Target, a nucleotidyltransferase domain-containing protein from Bacteroidales: MSEEEKYAKLITALKAKAAEILPEGSKVSIYGSRARGEARSDSDWDIHILIPGEDRVPWSLWDLYAWPFSEIGLKFDEVINPRLYSFSGWLKRSFLPFYKNVERDSVVIFQN

Starting design, an 82-residue minibinder: STPRERRNRRRRVELLLQIVKQYPILMELYRQARKAGFKSDEALEEIRLEILEGGNAAYKAAGVDEKLAALEAQVGAVAAIQ

Here is the predicted structure of the unmutated complex.
């Protein structure tokens, strides 16, 4: 399987998982070097997940909404770094360089 | 949490604040986080994540990431002894 075919299958699996587990009104994006086209073969996949709800996202939701994406990475022998926020919690971070970098680079792969 | 875990958490927060105070760019981020409604420990955690994952060359040039790494190792070593 070519690297391009593997990555296409990986993104398809991420979309399917998002559709399976995320609540209505969620959004998933790729950011970082994979989104900028600057990745090496050993680069991580940086995944940004937005869900509806309160500013603070309890840790129990990480196990529910973020960890399954890391598990898909293991299946493909890729490292996936999921980041989980609510929309309002994410907006509160708009002053951070990280927020600005994600908003500049992100490529949306799923929205429901 | 145990009393040892609570002491280590307080010490980690205190040391991280000392790092933040040494760098005007980090202190400004802390101030902005506080204005946005983050509690002190939450603001410091966001800044910790910026240091580790931001990839900012200025942080690396100033050695901020190395100071944070030493802090984490030091707190871990103290916890293992105590």
């Amino acid at each position: 399987m070519s690297e391009e075919e593997k990555y296409a299958k990986l993104i398809t699996a991420l979309k399917a998982k998002a559709a399976e587990i995320l609540p209505e009104g969620s959004k998933v994006s790729i950011y970082g070097s994979r989104a900028r086209g600057e990745a090496r073969s050993d680069s991580d996949w940086d995944i940004h997940i937005l869900i509806p709800g309160e500013d603070r996202v309890p840790w129990s939701l990480w196990d529910l909404y973020a960890w399954p994406f890391s598990e898909i990475g293991l299946k493909f022998d890729e490292v996936i770094n999921p980041r989980l926020y609510s929309f309002s919690g994410w907006l509160k971070r708009s002053f951070l360089p990280f927020y600005k970098n994600v908003e500049r680079d992100s490529v949306v792969i799923f929205q429901n | 949490s145990t009393p040892r875990e609570r002491r280590n958490r307080r010490r980690r927060v205190e040391l991280l604040l000392q790092i933040v105070k040494q760098y005007p760019i980090l202190m400004e981020l802390y101030r902005q986080a506080r204005k946005a409604g983050f509690k002190s420990d939450e603001a410091l955690e966001e800044i910790r994540l910026e240091i580790l994952e931001g990839g900012n060359a200025a942080y690396k040039a100033a050695g901020v990431d190395e100071k944070l790494a030493a802090l984490e190792a030091q707190v871990g070593a103290v916890a293992a002894i105590q």

The target site combines a hydrophobic stretch, Phe95, Leu96, Pro97 and Phe98, with positively charged Arg56, Arg83, Lys92 and Arg93. The binder meets it with helices 2 and 3 and the loop between them. Below, residues belong to the binder unless marked as the target's. All structures and binding effects are computed estimates that only experiments could confirm.

Imagine a variant that differs from the starting design only by Ala36Glu/Gly37Tyr. How would its predicted affinity compare?

Result: Far lower. Ala36 in helix 2 originally rests against target Phe95, while loop residue Gly37 grazes target Arg56 and Lys92. The variant has no reliable placement on the target. A charge beside the aromatic ring, bulk in the loop, or both could be responsible.

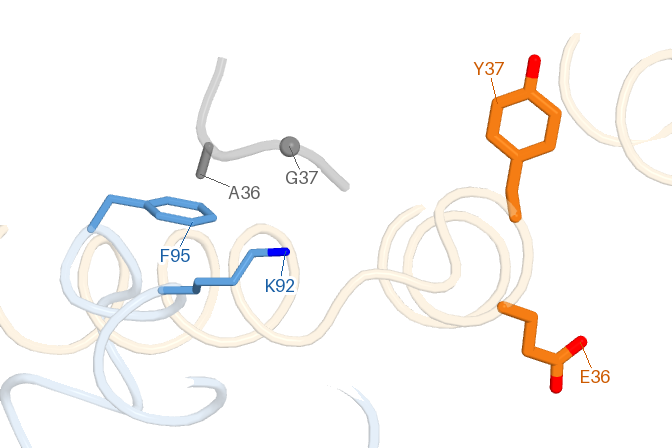
Ala36Glu/Gly37Tyr near target Lys92 and Phe95, with old side chains in gray, new ones in orange and target residues in blue. Dashes in these pictures mark polar contacts in a single prediction; the text counts only contacts that most of the models share.

Does Gly37Asp favour or disfavour binding?

Result: It is predicted to disfavour binding strongly. Although glycine only brushes the target, replacing it leaves no dependable binding mode. The loop may need glycine's small size or its unusual backbone angles.

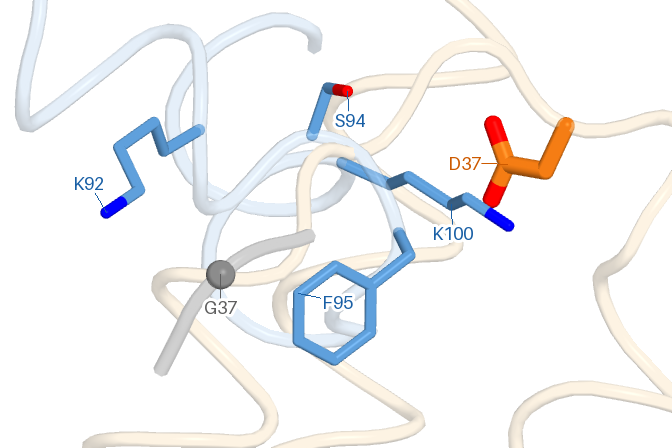
Gly37Asp with target Lys92, Ser94, Phe95 and Lys100.

Is binding impaired by Glu42Trp/Glu50Met?

Result: Yes, severely, according to the prediction. In helix 3 of the running best, Glu42 forms a salt bridge with target Arg56. Glu50 lies against target Leu96, Pro97 and Phe98 and hydrogen-bonds to the Phe98 backbone. Losing these carboxylates may explain why the variant docks uncertainly.

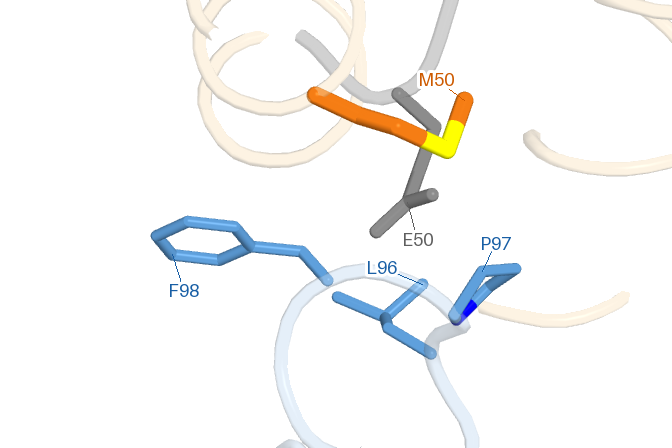
Glu50Met with target Leu96, Pro97 and Phe98.

Does Asn56Met tend to improve or spoil binding?

Result: It seems to do neither in the model. Asn56 in helix 3 has no stable target contact, whereas methionine reaches target Pro97. This nonpolar contact brings no clear benefit, and the substitution is not kept.

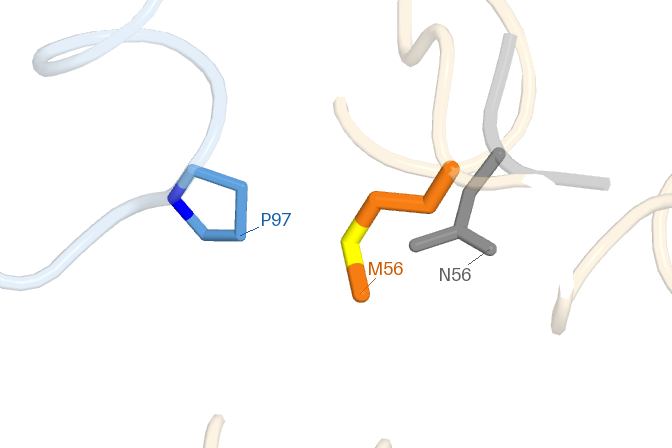
Asn56Met with target Pro97.

Suppose a variant differs from the running best only by Glu46Leu/Glu50Phe. How would its affinity compare?

Result: Predicted affinity is much lower. Glu46 in helix 3 ordinarily lies along target Arg93 and pairs with its charge. Leucine cannot form that salt bridge, nor can phenylalanine reproduce Glu50's hydrogen bond, which may be why no convincing complex emerges.

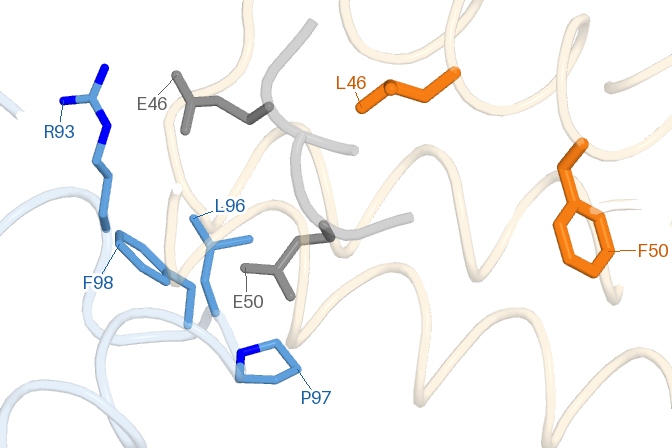
Glu46Leu/Glu50Phe with target Arg93, Leu96, Pro97 and Phe98.

Is Ala33Phe/Leu49Gln favourable or unfavourable for binding?

Result: Highly unfavourable, as computed. Ala33 in helix 2 sits against target Phe95, and Leu49 in helix 3 just reaches target Arg83. The new contacts cannot be assigned reliably. Phenylalanine may crowd the target's ring, or polar glutamine may unsettle the binder's own packing.

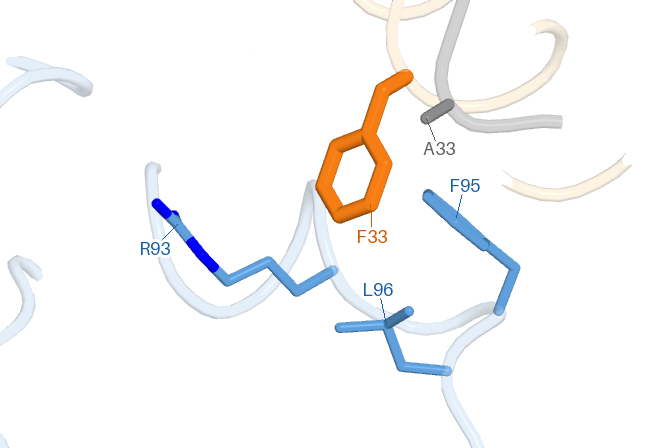
Ala33Phe with target Arg93, Phe95 and Leu96.

Does Phe38Ser/Glu46Asp impair binding?

Result: Yes, predicted binding falls sharply. The loop's Phe38 normally nestles against target Lys92, Arg93 and Phe95. Serine removes that broad surface, while aspartate keeps Glu46's charge but shortens its reach toward target Arg93. Either could account for the lack of a well-defined complex.

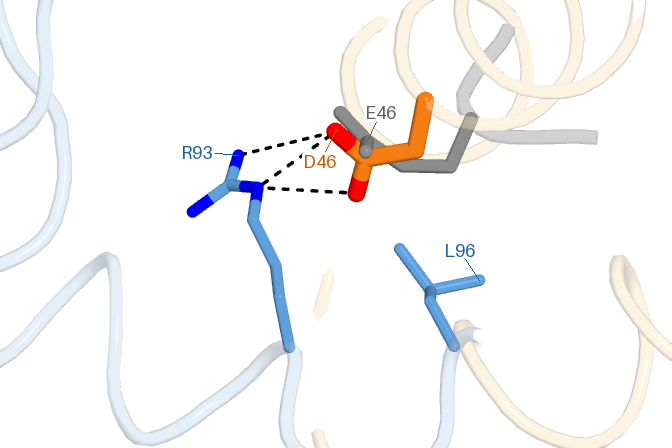
Glu46Asp with target Arg93 and Leu96.

Would Ala33Met/Glu50Trp improve binding or spoil it?

Result: It is expected to spoil it badly. Methionine adds bulk where Ala33 meets target Phe95, and tryptophan replaces the carboxylate beside the target's Phe98 backbone. The variant finds no settled position, and the two effects cannot be separated.

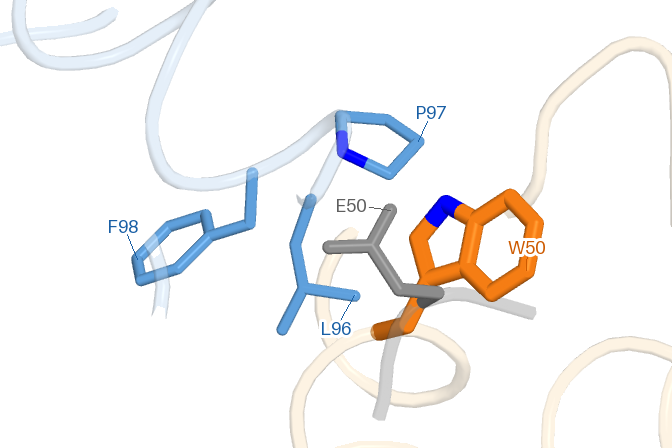
Glu50Trp with target Leu96, Pro97 and Phe98.

Picture the running best with only Glu50Met changed. How would its affinity compare?

Result: Computed affinity is far lower. This substitution alone is enough to make docking unreliable. Methionine is roughly glutamate's size and could plausibly suit target Leu96 and Pro97, so the missing charge or hydrogen bond is the likelier cause.

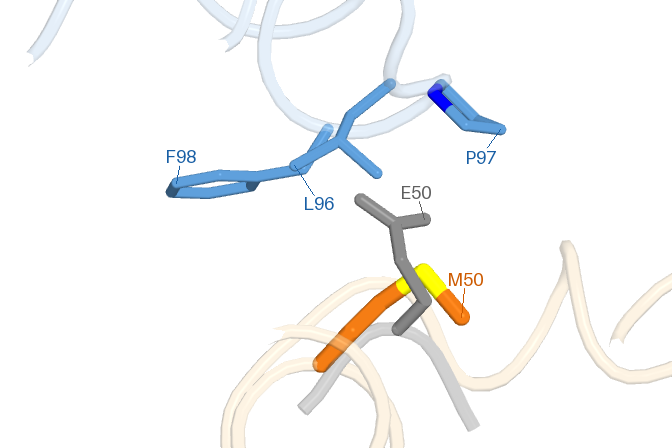
Glu50Met with target Leu96, Pro97 and Phe98.

Does Val64Lys favour or disfavour binding?

Result: Neither, by prediction. This loop position makes no lasting target contact as valine or lysine, consistent with the unchanged outcome. Valine stays.

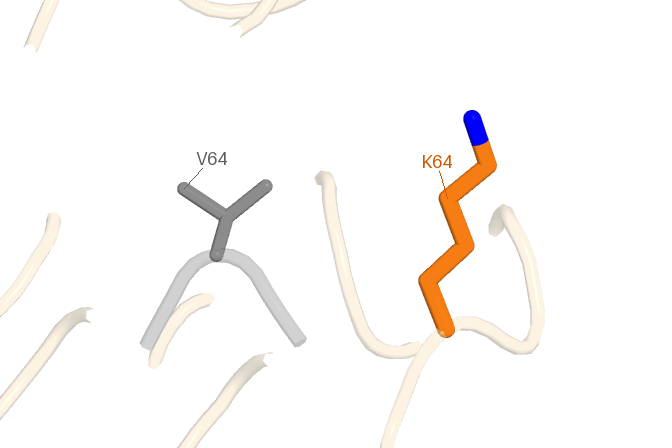
Val64Lys, with no target residue close enough to draw.

Is binding impaired by Ala33Leu/Ala36Tyr?

Result: Yes, the modelled loss is large. Both alanines touch target Phe95, and enlarging them leaves no trustworthy arrangement. Their methyl groups probably form a shallow seat for the ring, which larger side chains would fill.

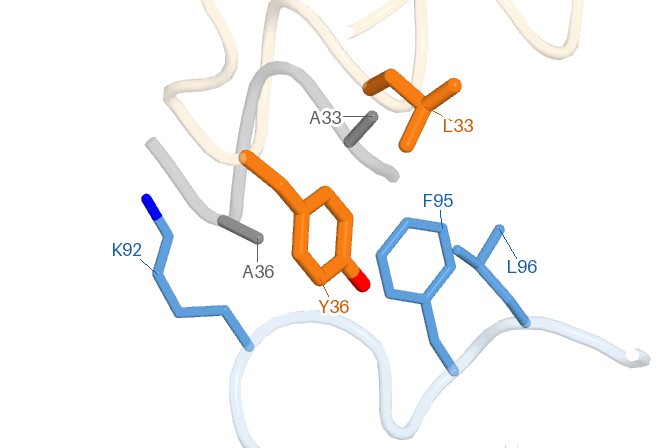
Ala33Leu/Ala36Tyr with target Lys92, Phe95 and Leu96.

Does Arg48Met/Ala70Lys tend to improve or spoil binding?

Result: It improves predicted binding, and this variant becomes the running best. Neither position 48 in helix 3 nor position 70 in helix 4 steadily touches the target, before or after, but the binder shifts. Ile47 now meets target Phe95, and Glu50 leaves target Leu96 to lie against target Arg93 in a salt bridge. Glu42 loses its salt bridge to target Arg56, and Glu46 its packing against target Arg93. The benefit appears indirect, and neither substitution can be credited alone.

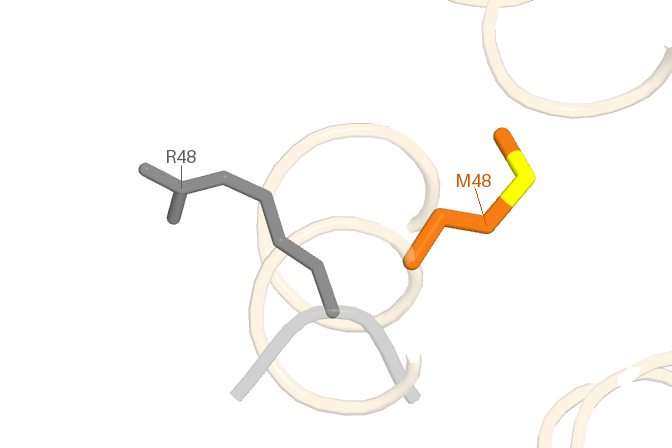
Arg48Met, with no target residue close enough to draw.

Imagine adding only Asn56Met to this running best. How would its affinity compare?

Result: Predicted affinity is higher, and the substitution is carried forward alongside Arg48Met/Ala70Lys. Neither asparagine nor methionine holds a target contact here, so contacts do not explain the gain. The same substitution is neutral in the starting design, which suggests that its effect depends on the surrounding sequence.

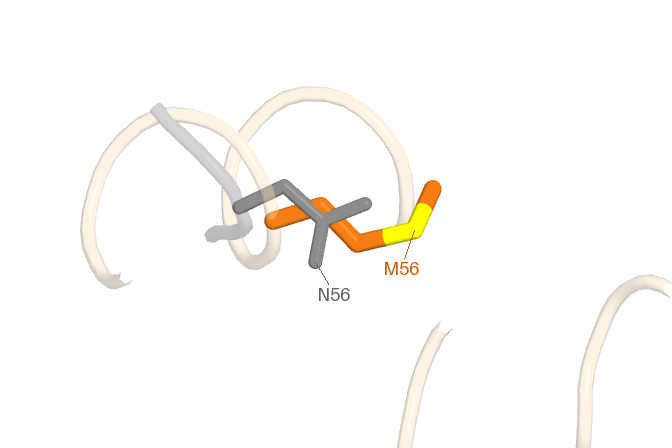
Asn56Met, with no target residue in drawing range.

Is Phe38Ile/Glu50Val favourable or unfavourable for binding?

Result: Very unfavourable in the prediction. In the running best, Phe38 leans on target Lys92 and Arg93, and Glu50 pairs with that arginine. The variant cannot be placed with confidence, perhaps because isoleucine lacks the flat ring and valine lacks both charge and reach.

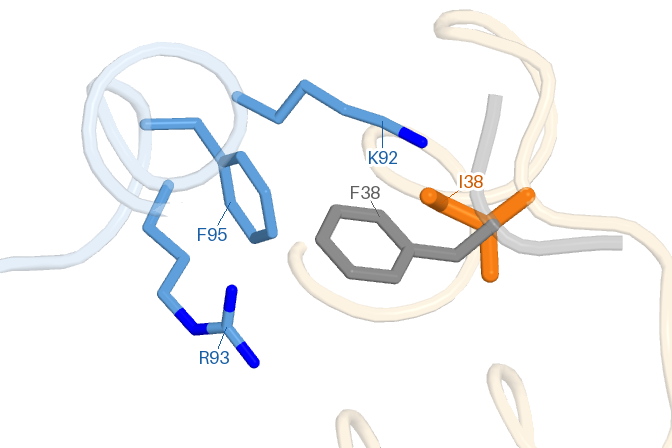
Phe38Ile with target Lys92, Arg93 and Phe95.

Does Val20Ile/Ala79Leu impair binding?

Result: No, computed binding is preserved. These positions, in helices 1 and 4, have no persistent target contact with either the old or the new side chains. The running best is unchanged.

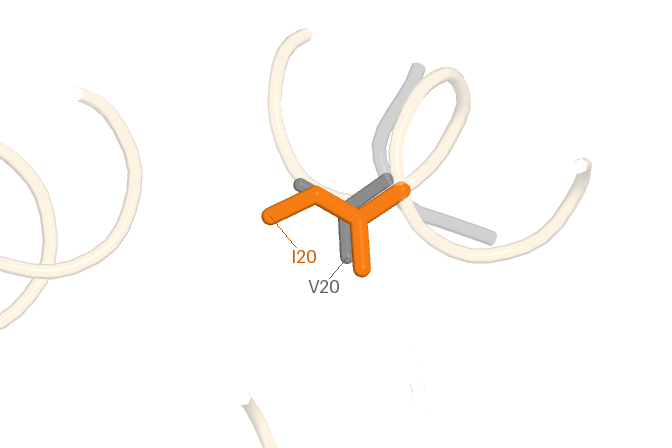
Val20Ile, with no target residue close enough to draw.

Would Gly37Tyr alone improve binding or spoil it?

Result: It is predicted to spoil it severely. Gly37 only skims target Lys92, yet tyrosine leaves the complex poorly defined. Since the chemically different aspartate also fares badly, the loss of glycine itself is the probable cause.

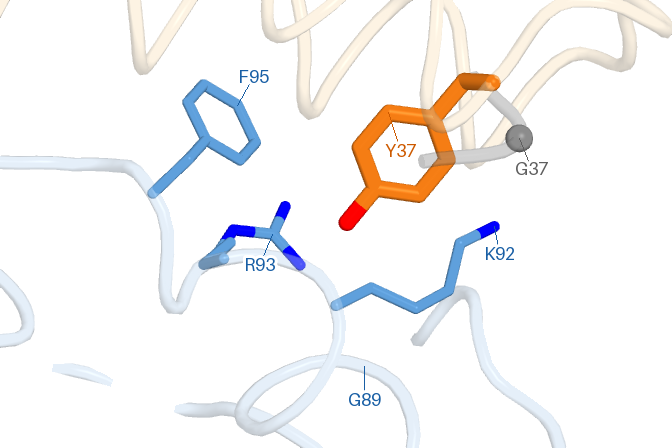
Gly37Tyr with target Gly89, Lys92, Arg93 and Phe95.

Consider a variant that differs from the running best only by Ala58Ser/Lys60Glu. How would its affinity compare?

Result: Predicted affinity is roughly unchanged. Neither helix 3 position engages the target consistently, before or after, so the added negative charge apparently finds no partner there. The pair is not kept.

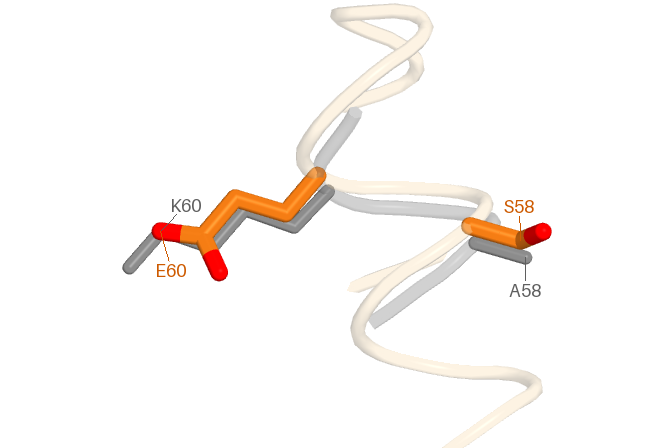
Ala58Ser/Lys60Glu, with no target residue in drawing range.

The best design overall carries Arg48Met/Asn56Met/Ala70Lys and is predicted to bind far better than the start, with a confidently modelled interface.

Its sequence: STPRERRNRRRRVELLLQIVKQYPILMELYRQARKAGFKSDEALEEIMLEILEGGMAAYKAAGVDEKLAKLEAQVGAVAAIQ

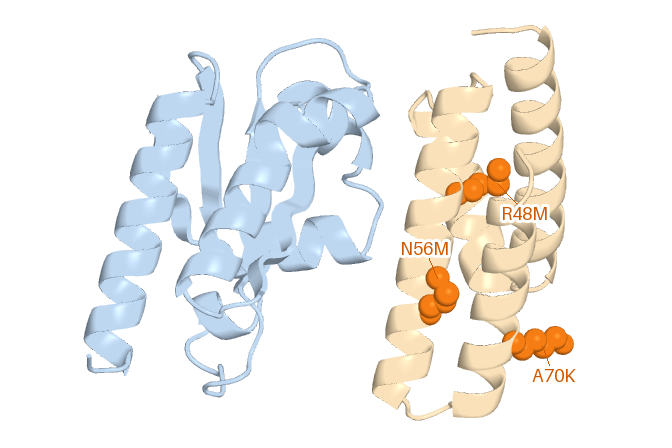
The final complex, with the target pale blue, the binder pale orange and the Arg48Met/Asn56Met/Ala70Lys side chains as orange spheres.

The predictions favour a binder that cradles target Phe95 with Leu29, Gln32, Ala33, Ala36 and Ile47, with Leu29 also covering target Pro97. Small side chains appear best at 33 and 36, although the evidence comes only from paired substitutions. In the loop, the predictions favour glycine at 37 and, again judging from pairs, an aromatic ring at 38 against target Lys92 and Arg93.

Along helix 3, they favour glutamates facing the target's arginines: Glu46 and Glu50 form salt bridges with Arg93, Glu53 pairs with Arg83, and Glu42 rests against Arg56. Of these glutamates, only Glu50 is tested alone. The predicted gains come from positions without steady target contact, with methionines at 48 and 56 and lysine at 70. The changes to avoid, by these predictions, are crowding the seat for target Phe95, replacing Gly37, and trading interface glutamates for hydrophobic side chains.